The starting design is a 114-residue nanobody modelled against a DnaB-like helicase N-terminal domain-containing protein from Acinetobacter baumannii.

Target: MNYLHSVPTEQGVLVSLLSLADGVDQYIQRLSRDYFSGKHQIIFDAIKAIHDRGEQIDFILVWDEIKKNPLNLHHIDEQYMLTLNAEAPTLISTLEQHIEKLHRLMVRRK

Starting nanobody: QVQLVESGGGLVQAGGSLRLSCAASGSIANAYLTGWYRQAPGKQRELVAAIFRNGFAGYADSVKGRFTLSRDNAKNTVYLQMNSLKPEDTAVYYCNVKGAGQYWGQGTQVTVSS

Co-folded model of the target and the binder:
Amino acid sequence: MNYLHSVPTEQGVLVSLLSLADGVDQYIQRLSRDYFSGKHQIIFDAIKAIHDRGEQIDFILVWDEIKKNPLNLHHIDEQYMLTLNAEAPTLISTLEQHIEKLHRLMVRRK
Amino acid sequence: QVQLVESGGGLVQAGGSLRLSCAASGSIANAYLTGWYRQAPGKQRELVAAIFRNGFAGYADSVKGRFTLSRDNAKNTVYLQMNSLKPEDTAVYYCNVKGAGQYWGQGTQVTVSS
């Protein structure tokens, strides 16, 4: 099952969503938590919740959203969130292609 | 195209302080992430500290409480105040700006002697 996930692609897509100031709606509408694995589902759920409330997506709001459920802190901490944002590549110019890759991997898992 | 120029590196004794500066040739006010990374010989480049667009600053665990990152948007400059320096802080320090594109400075050497 591990070869049916691409951790670097998941990380890059999440960071691209966080880094976009405008135009994120079109990408969030095409994604679901099933595109992601493990702690990345927690991060995506937080992004989705903030977006669905009409709020801007940023690091502090996402981290605050994650902390609302203390069970999430067993899987993800602030240091992971920081290093994810600092070290994962932003994929903005190729984001469409990478979302399609996550979709194909999700389909193959089912 | 944004150019980044680091300054403020040098040789310092353990326990000492240095202040690094990173001057950008263009606006960094709306950059998603601006920060400092370091690379010691034979090691991978690692995050030291980063400041997000909204002003939140995060720090690697190894430098928390000793290093402080600040940003002056009017001067398009970020600063890294490094206190209580240790020999393991010896590295080349790089400035990085991440937004629509990503830009790196040339690096400035910090050497901490015991």
């Amino acid at each position: 099952m591990n070869y049916l996930h691409s951790v670097p692609t998941e990380q890059g897509v999440l960071v691209s969503l966080l880094s976009l100031a405008d135009g994120v709606d079109q990408y969030i509408q095409r994604l679901s938590r099933d595109y992601f694995s493990g702690k990345h589902q927690i991060i995506f759920d937080a992004i989705k919740a903030i977006h669905d409330r009409g709020e801007q997506i940023d690091f502090i709001l996402v981290w605050d959203e994650i902390k609302k459920n203390p069970l999430n802190l067993h899987h993800i901490d602030e240091q992971y969130m920081l290093t994810l944002n600092a070290e994962a590549p932003t994929l903005i110019s190729t984001l469409e292609q990478h979302i399609e890759k996550l979709h194909r991997l999700m389909v193959r898992r089912k | 195209q944004v150019q980044l120029v680091e300054s403020g590196g040098g040789l310092v004794q353990a326990g000492g302080s240095l202040r690094l500066s990173c001057a950008a040739s263009g606006s960094i006010a709306n950059a998603y992430l601006t920060g400092w990374y370091r690379q010691a010989p034979g090691k991978q480049r690692e995050l030291v500290a980063a400041i997000f667009r909204n002003g939140f600053a995060g720090y690697a665990d190894s430098v928390k409480g000793r290093f402080t990152l600040s940003r002056d948007n009017a001067k398009n400059t970020v600063y890294l105040q490094m206190n209580s320096l240790k020999p393991e802080d010896t590295a080349v320090y790089y400035c990085n700006v991440k937004g629509a594109g990503q830009y790196w400075g040339q690096g400035t050497q910090v050497t901490v002697s015991s």

Numbering runs sequentially along each chain, with no antibody scheme. Every structure here, and every gain, loss or tie, is computed rather than measured.

In CDR1, the binder's Tyr32 lies against target Leu18, Ser19 and Asn85, while its Leu33 meets target Ala86. CDR2 sets Phe52, Asn54 and Phe56 along the target stretch from Asp58 to Ile60. In CDR3, Lys98 hydrogen-bonds to the target backbone at Asn85, Ala86 and Ala88. The framework joins in too, with Tyr37, Leu47 and Asp61 lining the target helix that carries Gln79, Leu82 and Ala86.

Each mutant is made from, and compared with, the best design so far: the incumbent.

## Mutant 1: Ala100 to Ser

Ala100, in CDR3, has no lasting contact with the target. With Ser here, the binder is predicted to bind much as before. The serine only grazes target Thr90 and Ile92, probably too lightly to matter, and the starting design stays.

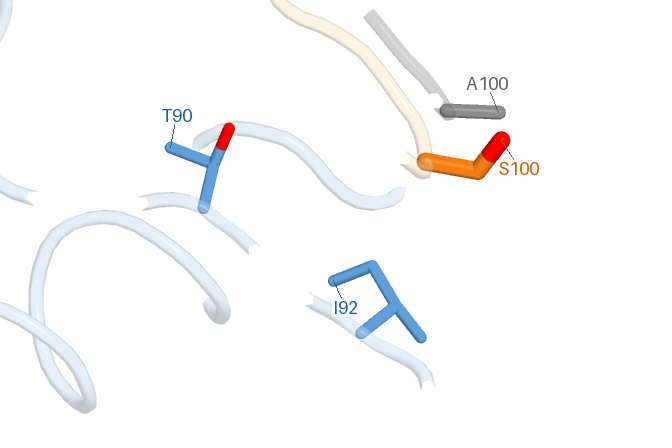
Ala100 to Ser near target Thr90 and Ile92, with the old side chain gray, the new one orange and target residues blue. Here and below, any dashes link polar atoms that lie close in one sampled model; the discussion ignores those that don't recur across predictions.

## Mutant 2: Gly58 to Asn

Gly58, in CDR2, just brushes target Leu82. The predicted outcome against the incumbent is a large loss, so Gly stays. The mutant cannot be placed reliably on the target. Perhaps there is little room for a side chain so near the helix.

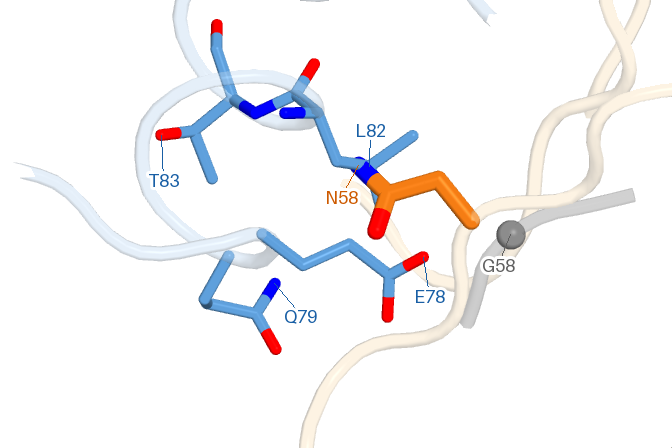
Gly58 to Asn, laid onto the incumbent's pose beside target Glu78, Gln79, Leu82 and Thr83.

## Mutant 3: Tyr32 to Phe

Tyr32 in CDR1 rests on target Leu18, Ser19 and Asn85, and hydrogen-bonds to that asparagine. Once Phe is in place, the binder is expected to bind about as before, and the incumbent stands.

The ring keeps its packing and adds target Val15, but its hydrogen bond goes, as does the one from binder Lys98 to target Ala86. The extra hydrophobic contact may offset those losses.

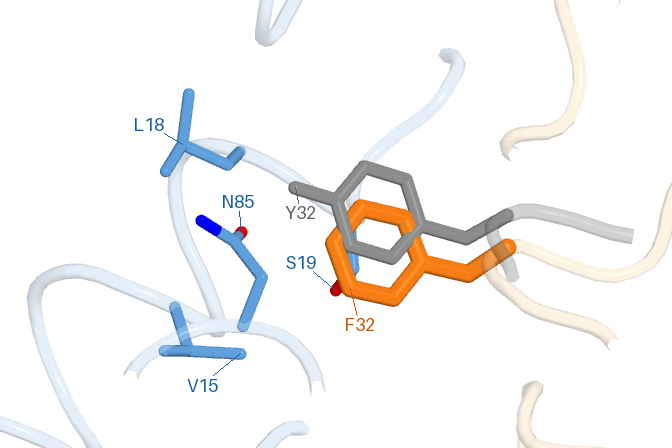
Tyr32 to Phe among target Val15, Leu18, Ser19 and Asn85.

## Mutant 4: Tyr32 to His, Leu33 to Asn

These CDR1 neighbours cover target Leu18, Ser19 and Asn85 (Tyr32) and Ala86 (Leu33). With His and Asn, the binder is predicted to bind far less avidly, and neither is kept.

His32 and Asn33 hydrogen-bond to the target backbone at Asn85 and Ala86 respectively, but the packing disappears. Binder Asn54 also loses its bond to target Asp58, and binder Lys98 leaves target Thr90. New polar bonds seem a poor exchange for close nonpolar packing here.

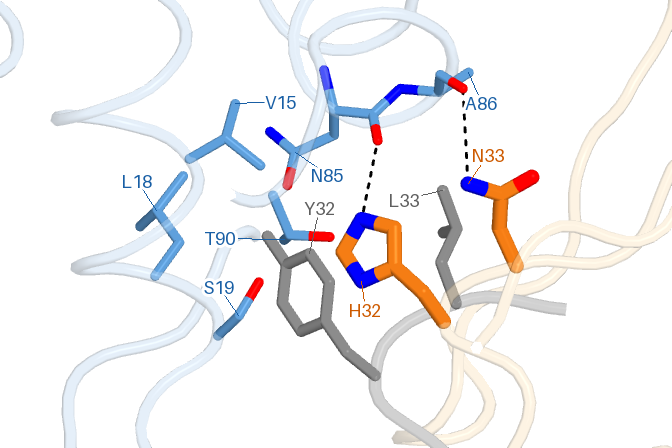
Tyr32 to His and Leu33 to Asn, with target Leu18, Ser19, Asn85 and Ala86.

## Mutant 5: Leu33 to Ile, Phe52 to Ser

Leu33 touches target Ala86, while CDR2's Phe52 bridges target Phe59, Leu82 and Asn85. The computed outcome is a heavy loss, and the pair is dropped. No dependable pose emerges. Removing the bridging ring is the likelier cause, although the two substitutions cannot be separated.

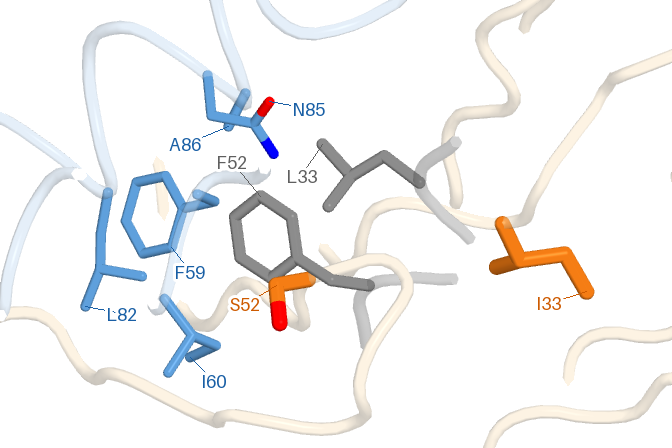
Phe52 to Ser and Leu33 to Ile, near target Phe59, Ile60, Leu82, Asn85 and Ala86.

## Mutant 6: Leu33 to Val, Asn54 to Tyr

Leu33 sits on target Ala86, and CDR2's Asn54 hydrogen-bonds to target Asp58 and leans on Ile60. Once both are replaced, the modelled binder holds more loosely, so the incumbent remains.

Val33 still reaches Ala86, but Tyr54 lies against Asp58 without the hydrogen bond or the Ile60 contact. Binder Tyr37 shifts its packing from target Ala86 to Glu87, and binder Lys98 leaves target Thr90. Either substitution could be disturbing the fit.

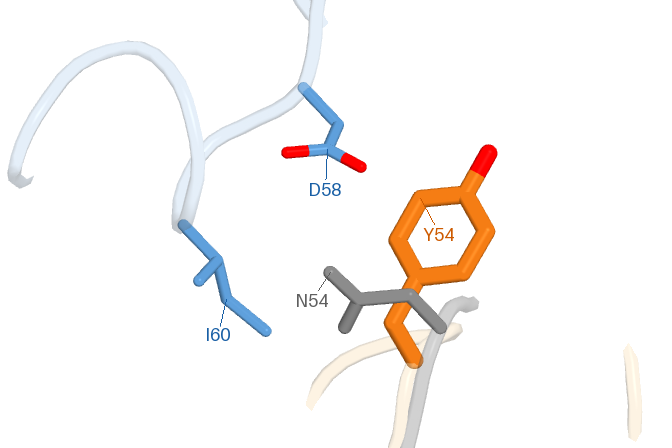
Asn54 to Tyr beside target Asp58 and Ile60.

## Mutant 7: Tyr32 to Arg, Asn54 to Tyr

Both old residues combine packing with a hydrogen bond, Tyr32 to target Asn85 and Asn54 to target Asp58. With Arg and Tyr, predicted binding is far weaker, and both are discarded. The pose is too uncertain to read, but a flexible, charged arginine may suit the patch around target Leu18 poorly.

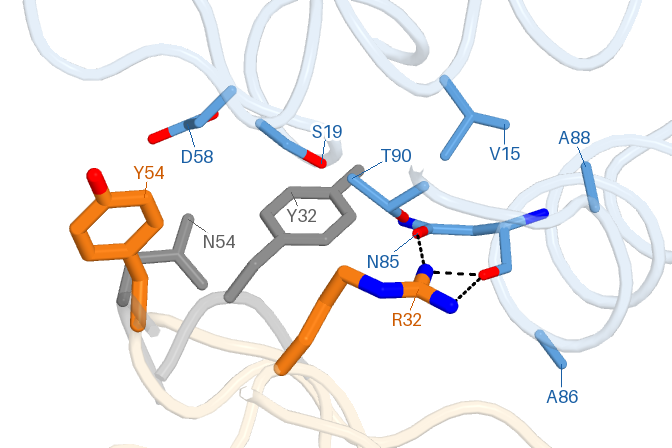
Tyr32 to Arg and Asn54 to Tyr, with target residues including Val15, Ser19, Asp58 and Asn85.

## Mutant 8: Phe52 to Leu, Tyr59 to Val

In CDR2, Phe52 presses on target Phe59, Leu82 and Asn85, whereas the binder's Tyr59 only skims target Gln79 and Leu82. The predicted result is a large loss, leaving the incumbent unchanged. There is no trustworthy pose. Leucine may fail to replace a flat ring, or Tyr59 may help support the loop.

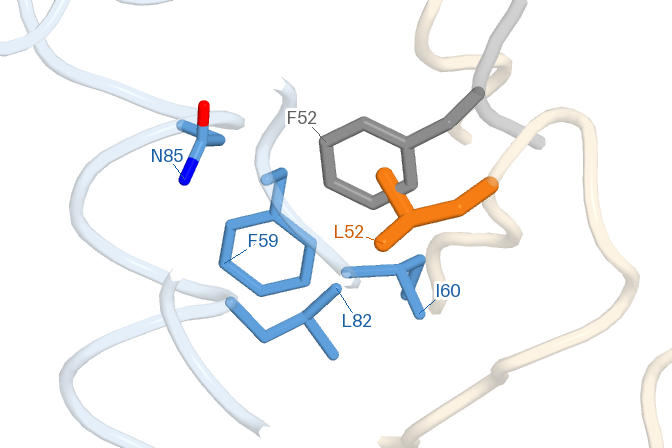
Phe52 to Leu among target Phe59, Ile60, Leu82 and Asn85.

## Mutant 9: Leu33 to Met, Phe52 to Arg

Together, Leu33 and Phe52 cover target Phe59, Leu82, Asn85 and Ala86. Once Met and Arg take over, the binder is expected to bind far more loosely, and neither carries forward. Its placement is unresolved, though burying a charge against this largely hydrophobic surface would plausibly be costly.

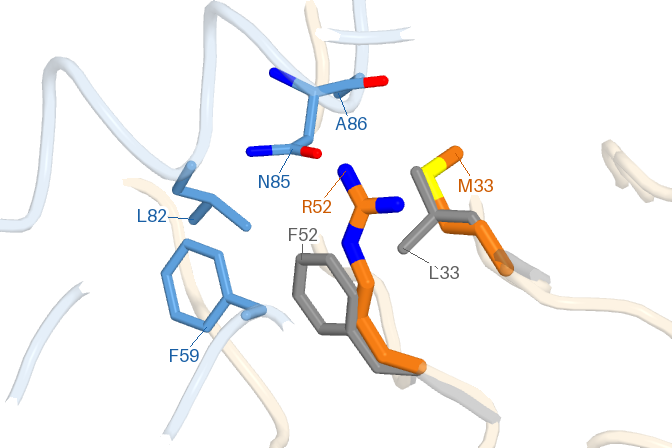
Phe52 to Arg and Leu33 to Met, laid onto the incumbent's pose by target Phe59, Leu82, Asn85 and Ala86.

## Mutant 10: Tyr32 to Gly, Asn54 to Ser

Tyr32 engages target Leu18, Ser19 and Asn85, and Asn54 engages target Asp58 and Ile60. With these smaller residues, the binder is predicted to bind much less avidly, so the incumbent holds. Gly32 makes no stable contact and Ser54 scarcely reaches its neighbours, suggesting that too much of the interface has been trimmed away.

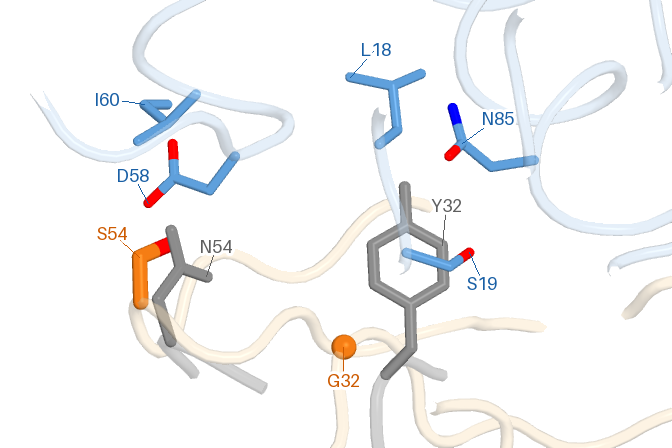
Tyr32 to Gly and Asn54 to Ser, with target Leu18, Ser19, Asp58, Ile60 and Asn85.

## Mutant 11: Tyr32 to Phe, Phe56 to Tyr

Tyr32 lies on target Leu18, Ser19 and Asn85, and CDR2's Phe56 on target Phe59 and Ile60. The predicted outcome is a gain, and this double mutant becomes the incumbent.

Phe32 again trades its hydrogen bond for contact with target Val15. Tyr56 keeps the ring's packing and adds a hydrogen bond to target Glu78, while binder Lys98 picks up target Pro89. Since Phe32 alone is neutral, the gain probably comes from Tyr56, by itself or in concert with Phe32.

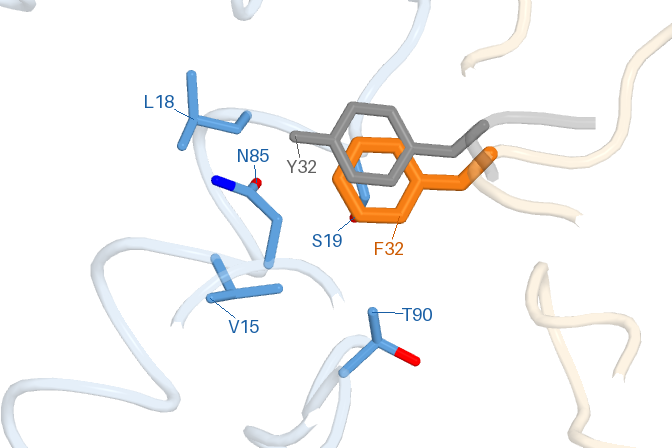
Tyr32 to Phe beside target Val15, Leu18, Ser19, Asn85 and Thr90.

## Mutant 12: Arg53 to Ser, Tyr56 to Arg

In CDR2, Arg53 hydrogen-bonds to the backbone of target Ser19, and Tyr56 engages target Phe59, Ile60 and Glu78. Once both change, computed binding is far looser, and the pair is set aside. No clear pose results, so the loss of either residue's contacts could be responsible.

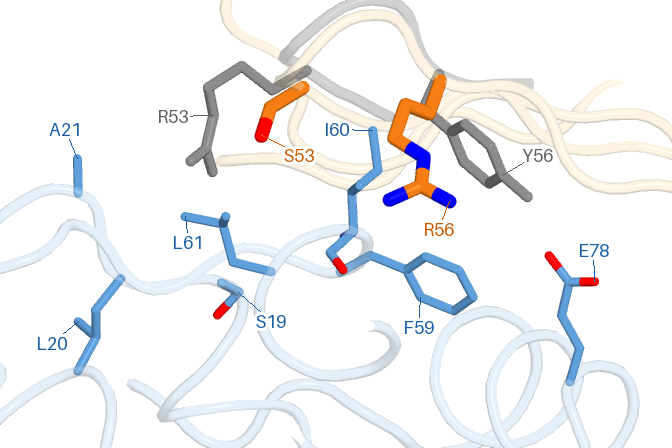
Tyr56 to Arg and Arg53 to Ser, laid onto the incumbent's pose near target Ser19, Phe59, Ile60 and Glu78.

## Mutant 13: Asn54 to Glu

In the incumbent, CDR2's Asn54 hydrogen-bonds to target Asp58. With Glu here, the binder is predicted to bind more avidly, making this the new incumbent.

Glu54 nestles against target Asp58 and Ile60 and hydrogen-bonds to the backbone of target Phe59 and Ile60. Backbone NH groups are good partners for a carboxylate, and the longer side chain presumably brings them within reach. That appears to outweigh both the nearby negative charge of Asp58 and the lost contact between binder Lys98 and target Pro89.

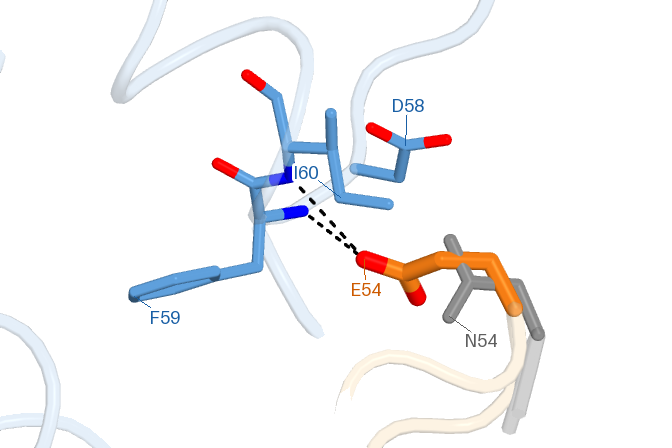
Asn54 to Glu beside target Asp58, Phe59 and Ile60.

## Mutant 14: Ala100 to Ser

CDR3's Ala100 still has no consistent partner on the target. Against the new incumbent, the predicted outcome is a wash, so Ala stays. Serine finds no partner either, which likely explains the tie.

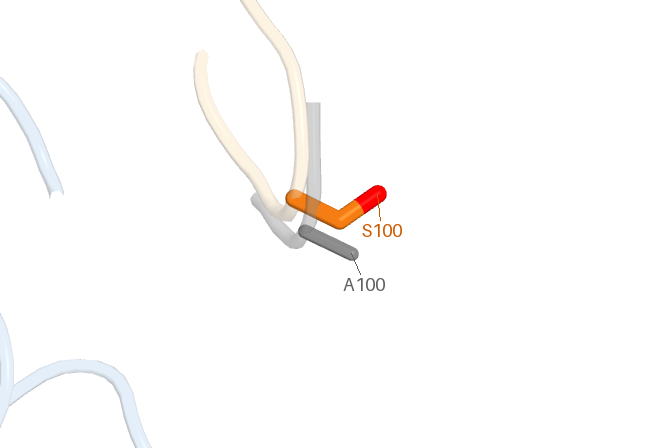
Ala100 to Ser, with no target residue close enough to draw.

## Mutant 15: Gly99 to Asp, Ala100 to Ser

In CDR3, Gly99 lightly touches target Thr90, and Ala100 makes no firm contact. Once Asp and Ser are in, the binder is expected to bind about as before, and neither is retained. Asp99 bonds to Thr90 through its backbone and Ser100 grazes the same residue, contacts that seem too peripheral to count for much.

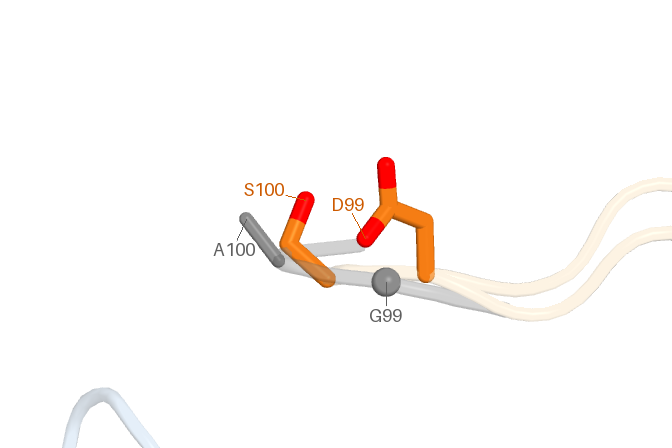
Gly99 to Asp and Ala100 to Ser, with no target residue close enough to draw.

## Mutant 16: Phe32 to Tyr, Thr34 to Leu

In CDR1, Phe32 covers target Val15, Leu18, Ser19 and Asn85, while Thr34 has no regular target contact. With Tyr and Leu, predicted binding is weaker, and the incumbent stays.

Tyr32 regains its bond to Asn85 and gives up Val15, and Leu34 remains off the interface. These contacts don't explain the loss, given the earlier tie between Tyr and Phe. Leu34 may act indirectly on the loop's shape.

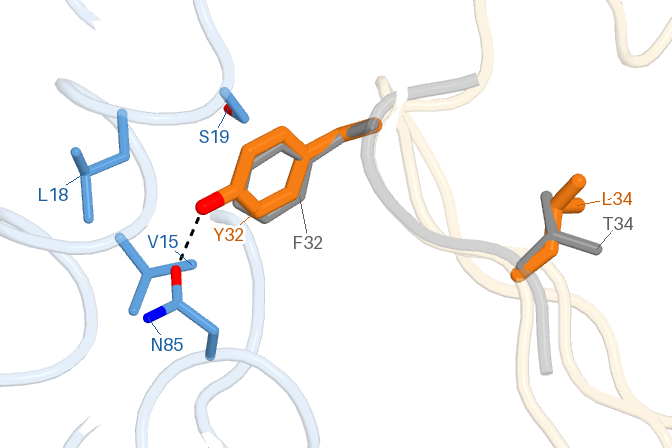
Phe32 to Tyr and Thr34 to Leu, near target Val15, Leu18, Ser19 and Asn85.

## What the predictions favor

The best design is mutant 13, carrying Tyr32 to Phe, Asn54 to Glu and Phe56 to Tyr. It is predicted to bind far better than the start, with moderate confidence in the modelled interface.

Final nanobody: QVQLVESGGGLVQAGGSLRLSCAASGSIANAFLTGWYRQAPGKQRELVAAIFREGYAGYADSVKGRFTLSRDNAKNTVYLQMNSLKPEDTAVYYCNVKGAGQYWGQGTQVTVSS

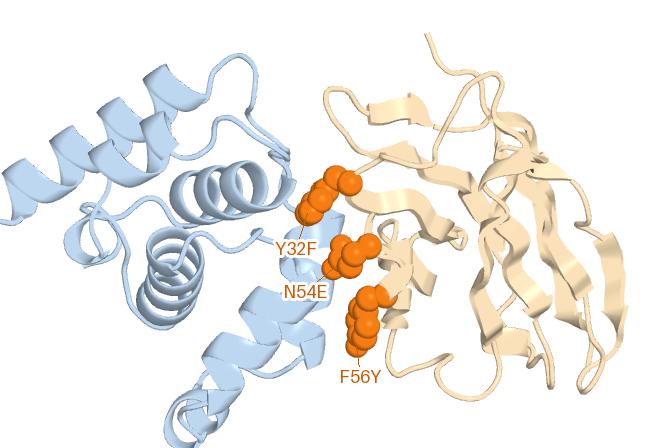
The final complex, with the target pale blue, the binder pale orange and the side chains that differ from the start as orange spheres.

The predictions favor aromatic rings on this target's hydrophobic patches: Phe or Tyr at binder position 32 by target Leu18, Phe52 between target Phe59 and Leu82, and Tyr56 on target Phe59 and Ile60. Polar groups do best when they add hydrogen bonds while preserving packing, as Tyr56 does with target Glu78 and Glu54 does with the target backbone. The binder's Leu33, Tyr37, Leu47 and Asp61 hold the helix, and its Arg53 and Lys98 bond to the target backbone.

The changes to avoid are Asn in place of binder Gly58 and, judging only from double mutants, smaller, polar or charged replacements for the rings at 32 and 52, or Arg at 56. The substitutions tried at 99 and 100 make little predicted difference.